Minibinder design against nucleoside-triphosphatase THEP1

Target, THEP1 from Alphaproteobacteria (possibly one domain of the protein): MSAMHRIAVVEDATSAEAADCLDRAVAGWQAAGRRVAGVLALRDDAPERTCSAGFLRDIGSGRDFSIHLDTSPSDTSCHLDAEGVTAACAALIGQIPASDVVVLSKFGKLESMGKGLFPAFEAALAAGRPVVTTISEKHRAEWEAFAPDATYLRGTALEGWLES

Starting binder, 67 residues: PPLDELEGPARAREIRKLARKPEIREVLERREQQLIDETRERLRRQGITGLSDEEVEEVLIRRPDDW

Computed backbone of the complex, before any changes:
Amino acid sequence: MSAMHRIAVVEDATSAEAADCLDRAVAGWQAAGRRVAGVLALRDDAPERTCSAGFLRDIGSGRDFSIHLDTSPSDTSCHLDAEGVTAACAALIGQIPASDVVVLSKFGKLESMGKGLFPAFEAALAAGRPVVTTISEKHRAEWEAFAPDATYLRGTALEGWLES
Amino acid sequence: PPLDELEGPARAREIRKLARKPEIREVLERREQQLIDETRERLRRQGITGLSDEEVEEVLIRRPDDW
């Protein structure tokens, strides 16, 4: 049952569990000498925030891109900085041709409209690179239209998936 | 057939279909309009009306995905 592209969607009970598994898989692949392109969402372990991340970390460079806008001292909700997402996307795309795997956290609202990280998803597929992502459930229909042959797996299965 | 089993022009054609499908573009454009319409309705319920599509889209883009 080979997919036309190797695409894995990590689905765990929480975003924090998925993020932990992505972190571990990336570290394991890098320790094994794999070139990993992409971005990871940085988690806040004790957040008053209502969103999943305030930063994206470029895996290849270690740079952090703010995707959180401060609104006011009394507002604990997260407002997305789309320019930050666009900047992170632009920085990672050039790394894709030399990579063994592309990790994109995540396919969500912006990507469901063809914005945010969506150009990196397209670039990875065009380059024939394996892609690892997570998705926002609210936008699953758009994800499935884009990637109907994706494999869905728990994060603990992720490292074995690339090797198989 | 899977892309790994295709070669030459057939492979190139399938890659172009996946990367630039008119259908996926239409899905994403329809989704954007749907999200704008939903955001406009949410704002209306808060008493905020009279915004252009561009102004509503700014609100939409800035809201967290899991709001």

The site combines hydrophobic target residues (L110, M113, F118, F146) with charged and polar ones (K109, K115, K138, H139, E142). The binder's first helix lies against target S112, M113, F118 and the stretch from K138 to F146. Its second helix and tail meet target K109, L110, K115, L69 and the loop at C78 to L80.

Every structure and binding outcome here comes from computation, not from experiment. Each step is compared with the reference, the best design up to that point, and all changes are to the binder.

Step 1. What R31Q does, basically, is sharply reduce predicted binding. In the first helix, R31 packs against target S112 and E142, forms a salt bridge with E142, and hydrogen-bonds to H139 and the K138 backbone. The variant cannot be placed with confidence, probably because glutamine lacks the charge and reach to sustain this network. R31 stays.

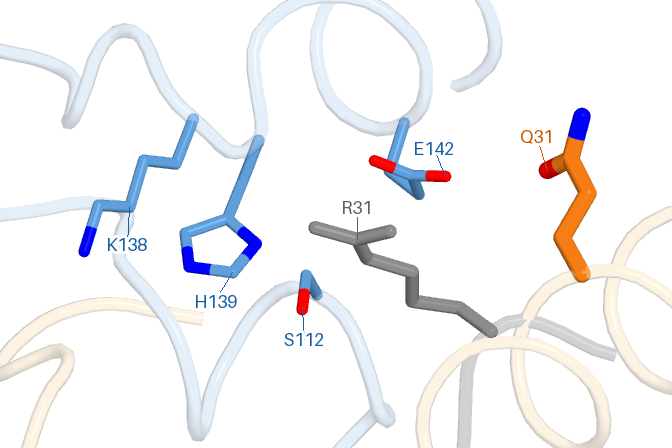
R31Q laid onto the earlier pose near target S112, K138, H139 and E142, with the old side chain gray, the new one orange and the target's residues blue. Each close-up shows one of several predicted models, with close polar atoms joined by dashes; a bond that most other predictions lack is treated as absent in the text.

Step 2. R62Q, R63S and P64G, where the second helix runs into the tail. Predicted outcome: gain of affinity. Q62 gives up arginine's packing on target H79 but still touches L69 and pairs its backbone with L80, while S63 keeps the backbone hydrogen bond to target K109. Where P64 rested on target C78, G64 forms a backbone hydrogen bond with it, plausibly using the amide hydrogen that proline lacks. Binder I61 also reaches target K115, and binder D66 gains a salt bridge with target K138. No single change can be credited, and all three enter the reference.

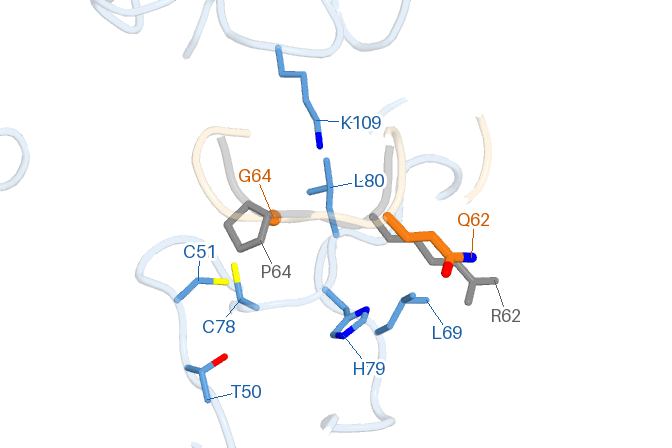
R62Q and P64G beside target L69, C78, H79, L80 and K109.

Step 3. Predicted binding by the R20M, L28V, D66Y variant trails that of the reference. In the first helix, M20 finds new packing on target G114 and F118, but the shorter V28 loses leucine's contact with S112 and F118. In the tail, Y66 only grazes target K109, whereas aspartate engaged K138 and H139. The binder also shifts on the target. Either loss could be responsible, and the changes are dropped.

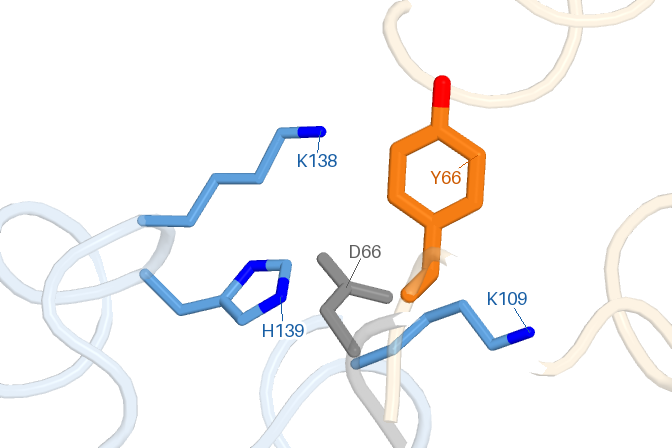
D66Y with target K109, K138 and H139.

Step 4. What R20V does is lower predicted binding. R20 has no lasting contact in the reference, while V20 packs against target F118 and E122, and binder L3 and L18 reach target A126. These added contacts do not explain the decline, though valine's poor fit to helices may contribute. R20 is retained.

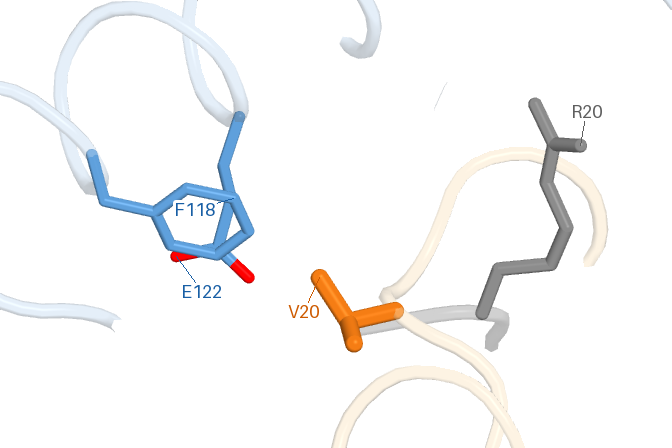
R20V near target F118 and E122, with the old binder laid onto the new pose.

Step 5. L28F. Predicted outcome: essentially no change in affinity. The ring keeps leucine's contacts with target S112, M113, G114 and F118 and extends to F107 and E142, while binder I24 loses touch with target A145. The patch seems to have room for a larger hydrophobic group without rewarding it. The reference keeps L28.

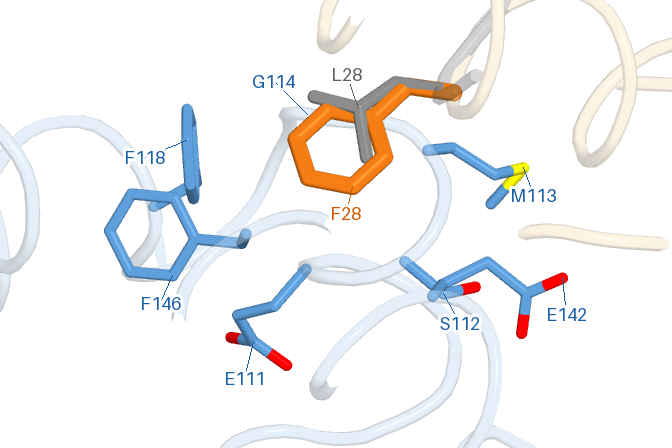
L28F among target S112, M113, G114, F118 and E142.

Step 6. Modelled binding by the A10S, L35I, D65S variant falls far below that of the reference. No reliable pose emerges. Of the original residues, only L35 in the first helix holds a steady contact, with target M113. Isoleucine's branching near the backbone may spoil that fit, but the serines could also affect the binder's shape. None is kept.

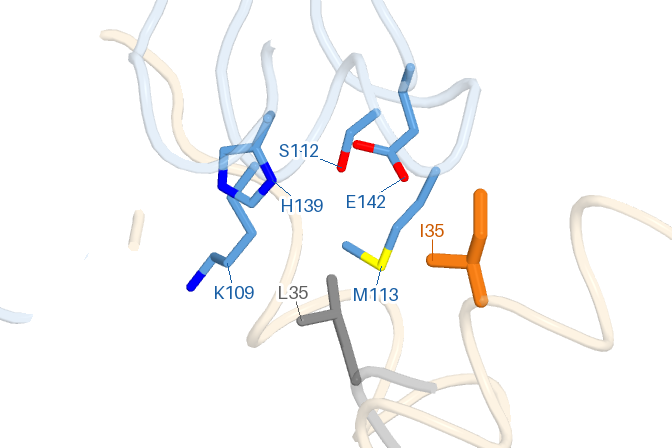
L35I laid onto the earlier pose near target S112, M113 and H139.

Step 7. Together, E14R, D65R and W67M cut predicted binding severely. The variant's placement is uncertain. E14 and D65 have no stable partners on the target, but the terminal W67 packs against target A53, I67, L80 and K106 and shares a backbone hydrogen bond with K109. Losing its broad ring is a likely cause, although the two charge reversals may matter too. The reference stands.

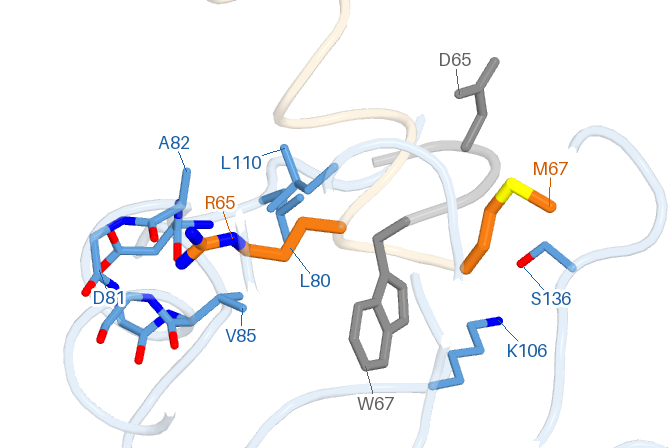
W67M and D65R laid onto the earlier pose, with target L80, K106, L110 and S136.

Step 8. R31K, E32K and Q62R. Predicted outcome: loss of affinity. K31 preserves the salt bridge with target E142 and the hydrogen bond to H139, but not the bond to the K138 backbone. K32 puts a positive charge beside target K115, where glutamate formed a salt bridge. R62 still touches target L69 but lacks the backbone pairing with L80. Binder D66 also loses its bonds to target K138 and H139, while binder W67 gains one to target E111. With several plausible causes, the blame cannot be assigned, and the set is discarded.

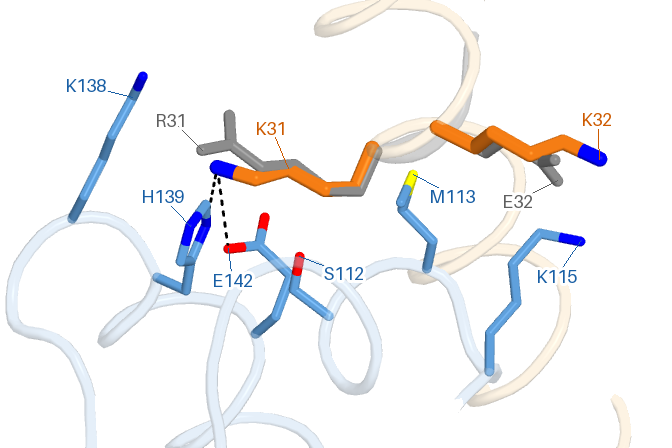
R31K and E32K facing target M113, K115, K138, H139 and E142.

Step 9. The L6Y, R25M, L28D variant is predicted to bind far more weakly than the reference. It has no trustworthy pose. Binder L6 only brushes target S2, R25 forms a salt bridge with target E122, and L28 sits against target M113 and F118. Forcing a carboxylate into that hydrophobic patch is the likeliest problem, though it is not tested alone. Nothing carries forward.

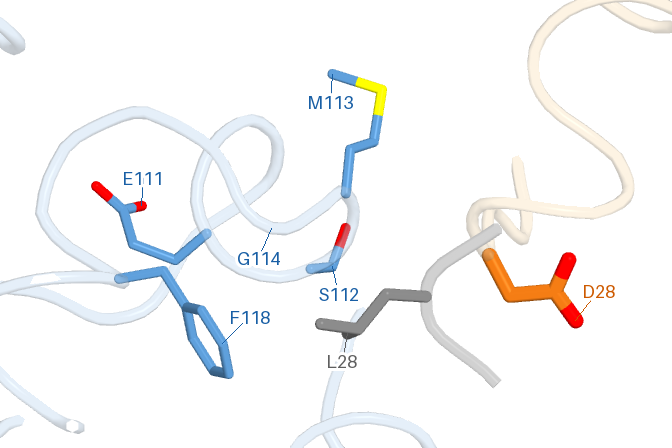
L28D beside target S112, M113, G114 and F118.

Step 10. What G64R does, basically, is leave predicted binding as it is. The tail trades glycine's backbone bond with target C78 for packing on H79 and L80 and a hydrogen bond to the A53 backbone. Binder R20 also picks up target F118 and E122, while binder I24 leaves A145. Gains and losses may cancel, suggesting that the C78 bond is replaceable. G64 remains.

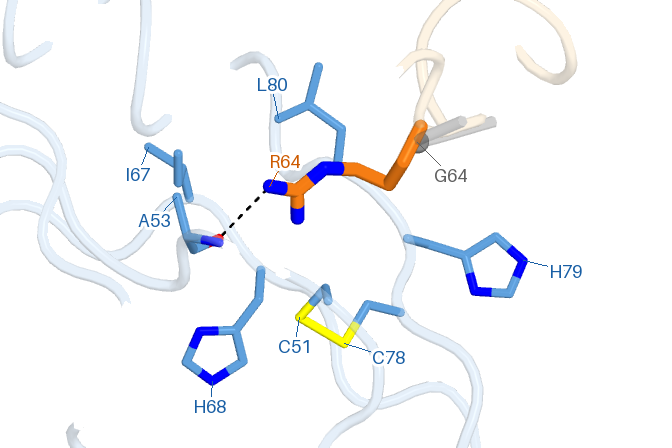
G64R with target A53, C78, H79 and L80.

Step 11. S63G. Predicted outcome: a large loss of affinity. The backbone hydrogen bond to target K109 survives, but the binder moves. Binder I61, G64 and D66 lose their respective contacts with target K115, C78 and K138, while binder W67 picks up target S105 and E111. Consecutive glycines may leave the tail too flexible to hold its position. S63 stays.

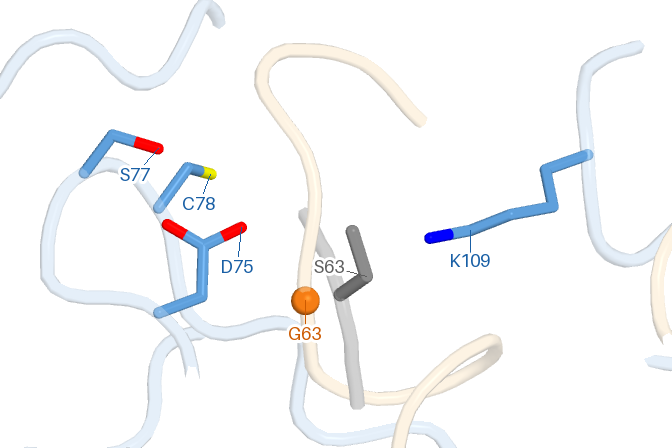
S63G near target D75, S77, C78 and K109.

Step 12. Predicted binding by the L35R variant lags far behind that of the reference. Leucine packs against target M113, and with arginine the model finds no convincing arrangement. A long, charged side chain probably suits this nonpolar contact poorly. The change is dropped.

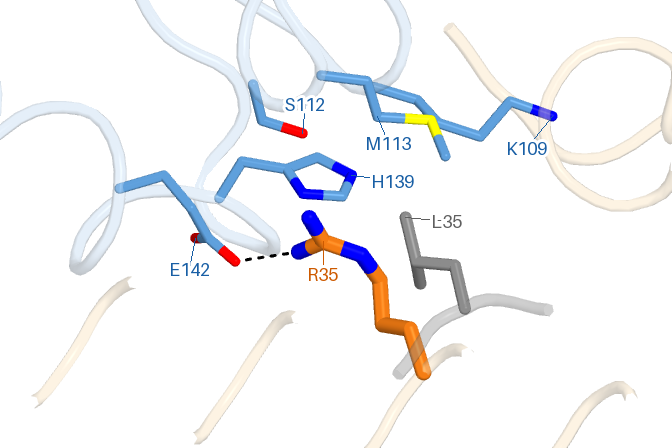
L35R near target K109, S112, M113 and H139.

Step 13. The combined effect of R25P, Q34R and I61M is a steep drop in predicted binding. The pose is unresolved. In the reference, R25 pairs with target E122, Q34 has no regular partner, and I61 in the second helix packs against target L110 and K115. Proline may distort the first helix, or methionine may fit less well than isoleucine, and the step cannot separate these. All three are rejected.

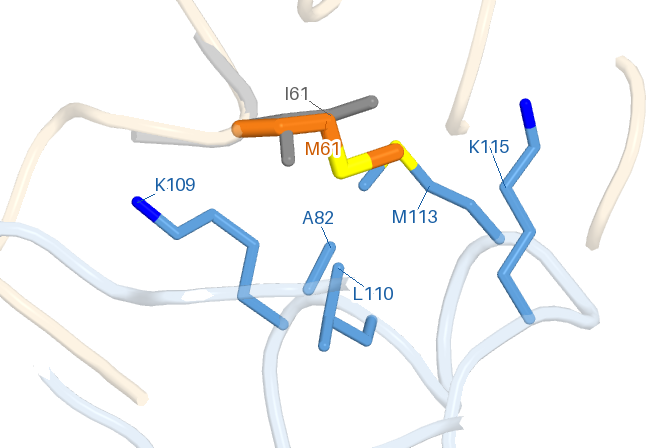
I61M with target A82, K109, L110, M113 and K115.

Step 14. I61D. Predicted outcome: a major loss of affinity. The variant has no dependable placement. Aspartate offers little nonpolar surface to target L110 and is costly to shield from water, which probably outweighs any attraction to the target's nearby lysines. I61 is retained.

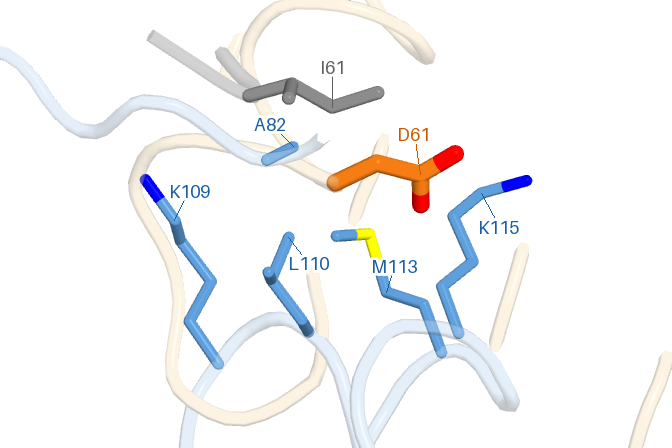
I61D laid onto the earlier pose near target K109, L110, M113 and K115.

Step 15. Predicted binding by the P22R variant surpasses that of the reference. Neither residue at this first-helix position makes steady contact with the target. Nearby, binder R20 gains a hydrogen bond to the target A145 backbone, while binder I24 stops packing on A145. The benefit is presumably indirect, perhaps because removing proline lets the helix settle differently. P22R joins the reference.

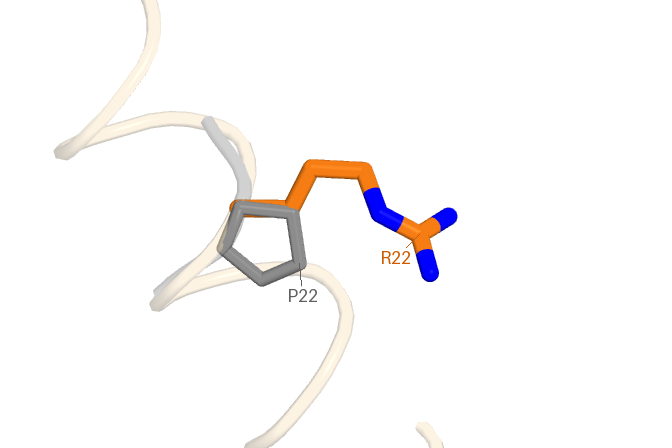
P22R, with no target residue close enough to be drawn.

Step 16. What S63Q does is leave modelled binding about level. Glutamine keeps the backbone hydrogen bond to target K109 and adds packing on H79. Set beside the glycine result, this suggests that having a side chain here matters more than its length. The reference keeps S63.

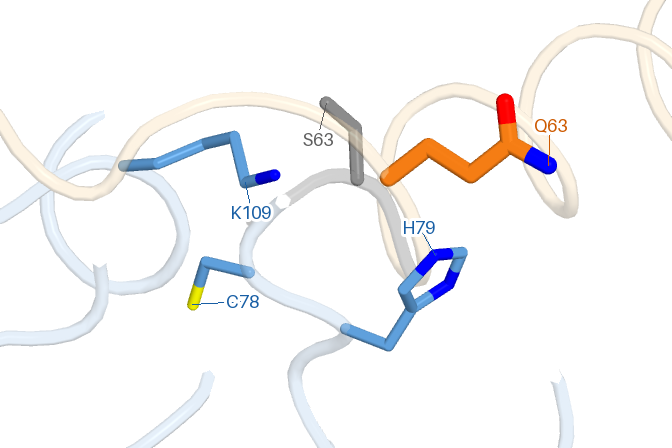
S63Q beside target C78, H79 and K109.

Step 17. R25A, Q62H and D66N. Predicted outcome: no real change in affinity. R25 has no persistent target contact in the current reference, and neither does alanine. H62 retains the contacts with target L69 and L80 and adds a hydrogen bond to E83. Whereas D66 engages target S136, K138 and H139, N66 packs on L80, G108 and L110 and hydrogen-bonds to E111 and the K109 and L110 backbone. Binder D65 gains target S52, and binder W67 loses L80. The tail appears to have another, comparable arrangement, and the changes are not adopted.

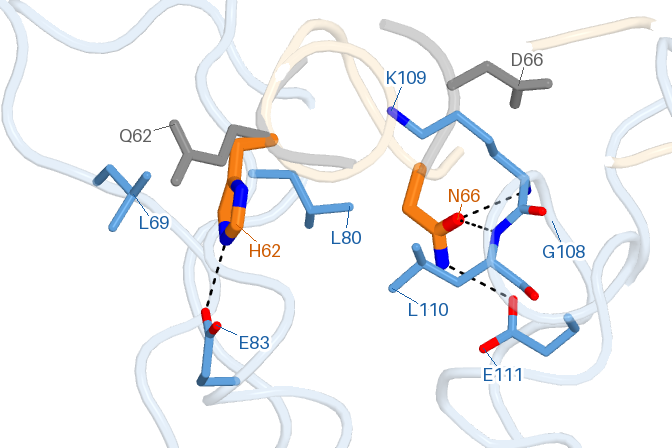
D66N and Q62H with target L69, L80, E83, K109, L110 and E111, the old binder laid onto the new pose.

Step 18. Predicted binding by the E32Q variant resembles that of the reference. Glutamine still packs against target M113 but gives up the salt bridge with K115. That bridge may be worth little, or new hydrogen bonds, from binder R20 to the target F146 backbone and from binder W67 to target S52, may compensate. E32 remains.

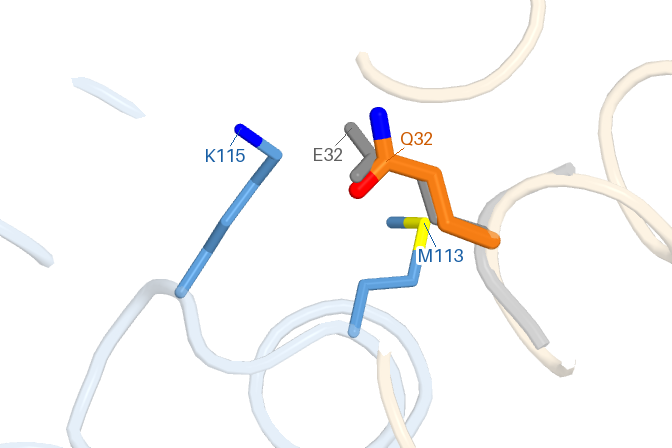
E32Q with target M113 and K115.

Step 19. What R31L does, basically, is greatly weaken predicted binding. As with glutamine, the binder cannot be positioned reliably. Leucine can offer packing but cannot replace arginine's polar bonds to target K138, H139 and E142, which supports the view that this site needs them. R31 stays.

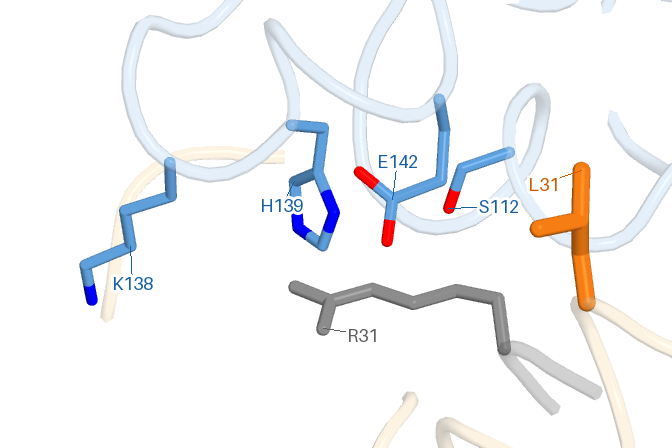
R31L near target S112, K138, H139 and E142.

The best design is the reference from step 15, carrying P22R, R62Q, R63S and P64G. It is predicted to bind far better than the starting binder, and its interface is modelled with confidence.

Final binder: PPLDELEGPARAREIRKLARKREIREVLERREQQLIDETRERLRRQGITGLSDEEVEEVLIQSGDDW

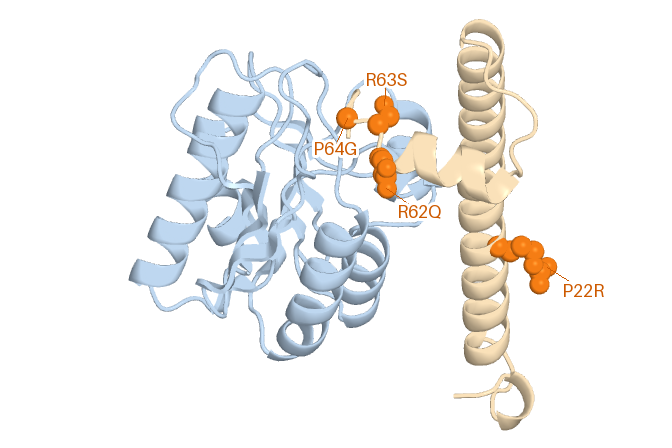
The whole final complex, with the target pale blue, the binder pale orange and side chains that differ from the start as orange spheres.

The predictions favor arginine at binder position 31, facing target E142, H139 and the K138 backbone. They also favor hydrophobic side chains on the binder: leucine or phenylalanine at 28 against target M113 and F118, leucine at 35 against M113, and isoleucine at 61 against L110. Binder I24 and V27 extend the packing to target F146 and A145, though neither is varied.

In and just before the tail, the predictions favor Q62, S63 and G64 as a set, with backbone bonds to target L80, K109 and C78. Glutamine is tolerated at binder positions 32 and 63, and arginine at 64. Binder W67 looks worth keeping against target A53, I67 and L80, although it is never changed alone. Away from the target, arginine is preferred to proline at binder position 22.

The binder changes to avoid are neutral residues at 31, arginine at 35, aspartate at 61, glycine at 63 beside G64, and valine at 20. Aspartate at 28 and lysine at 32 are suspect, on evidence from combined changes only. Extra contacts alone do not reliably improve predicted binding.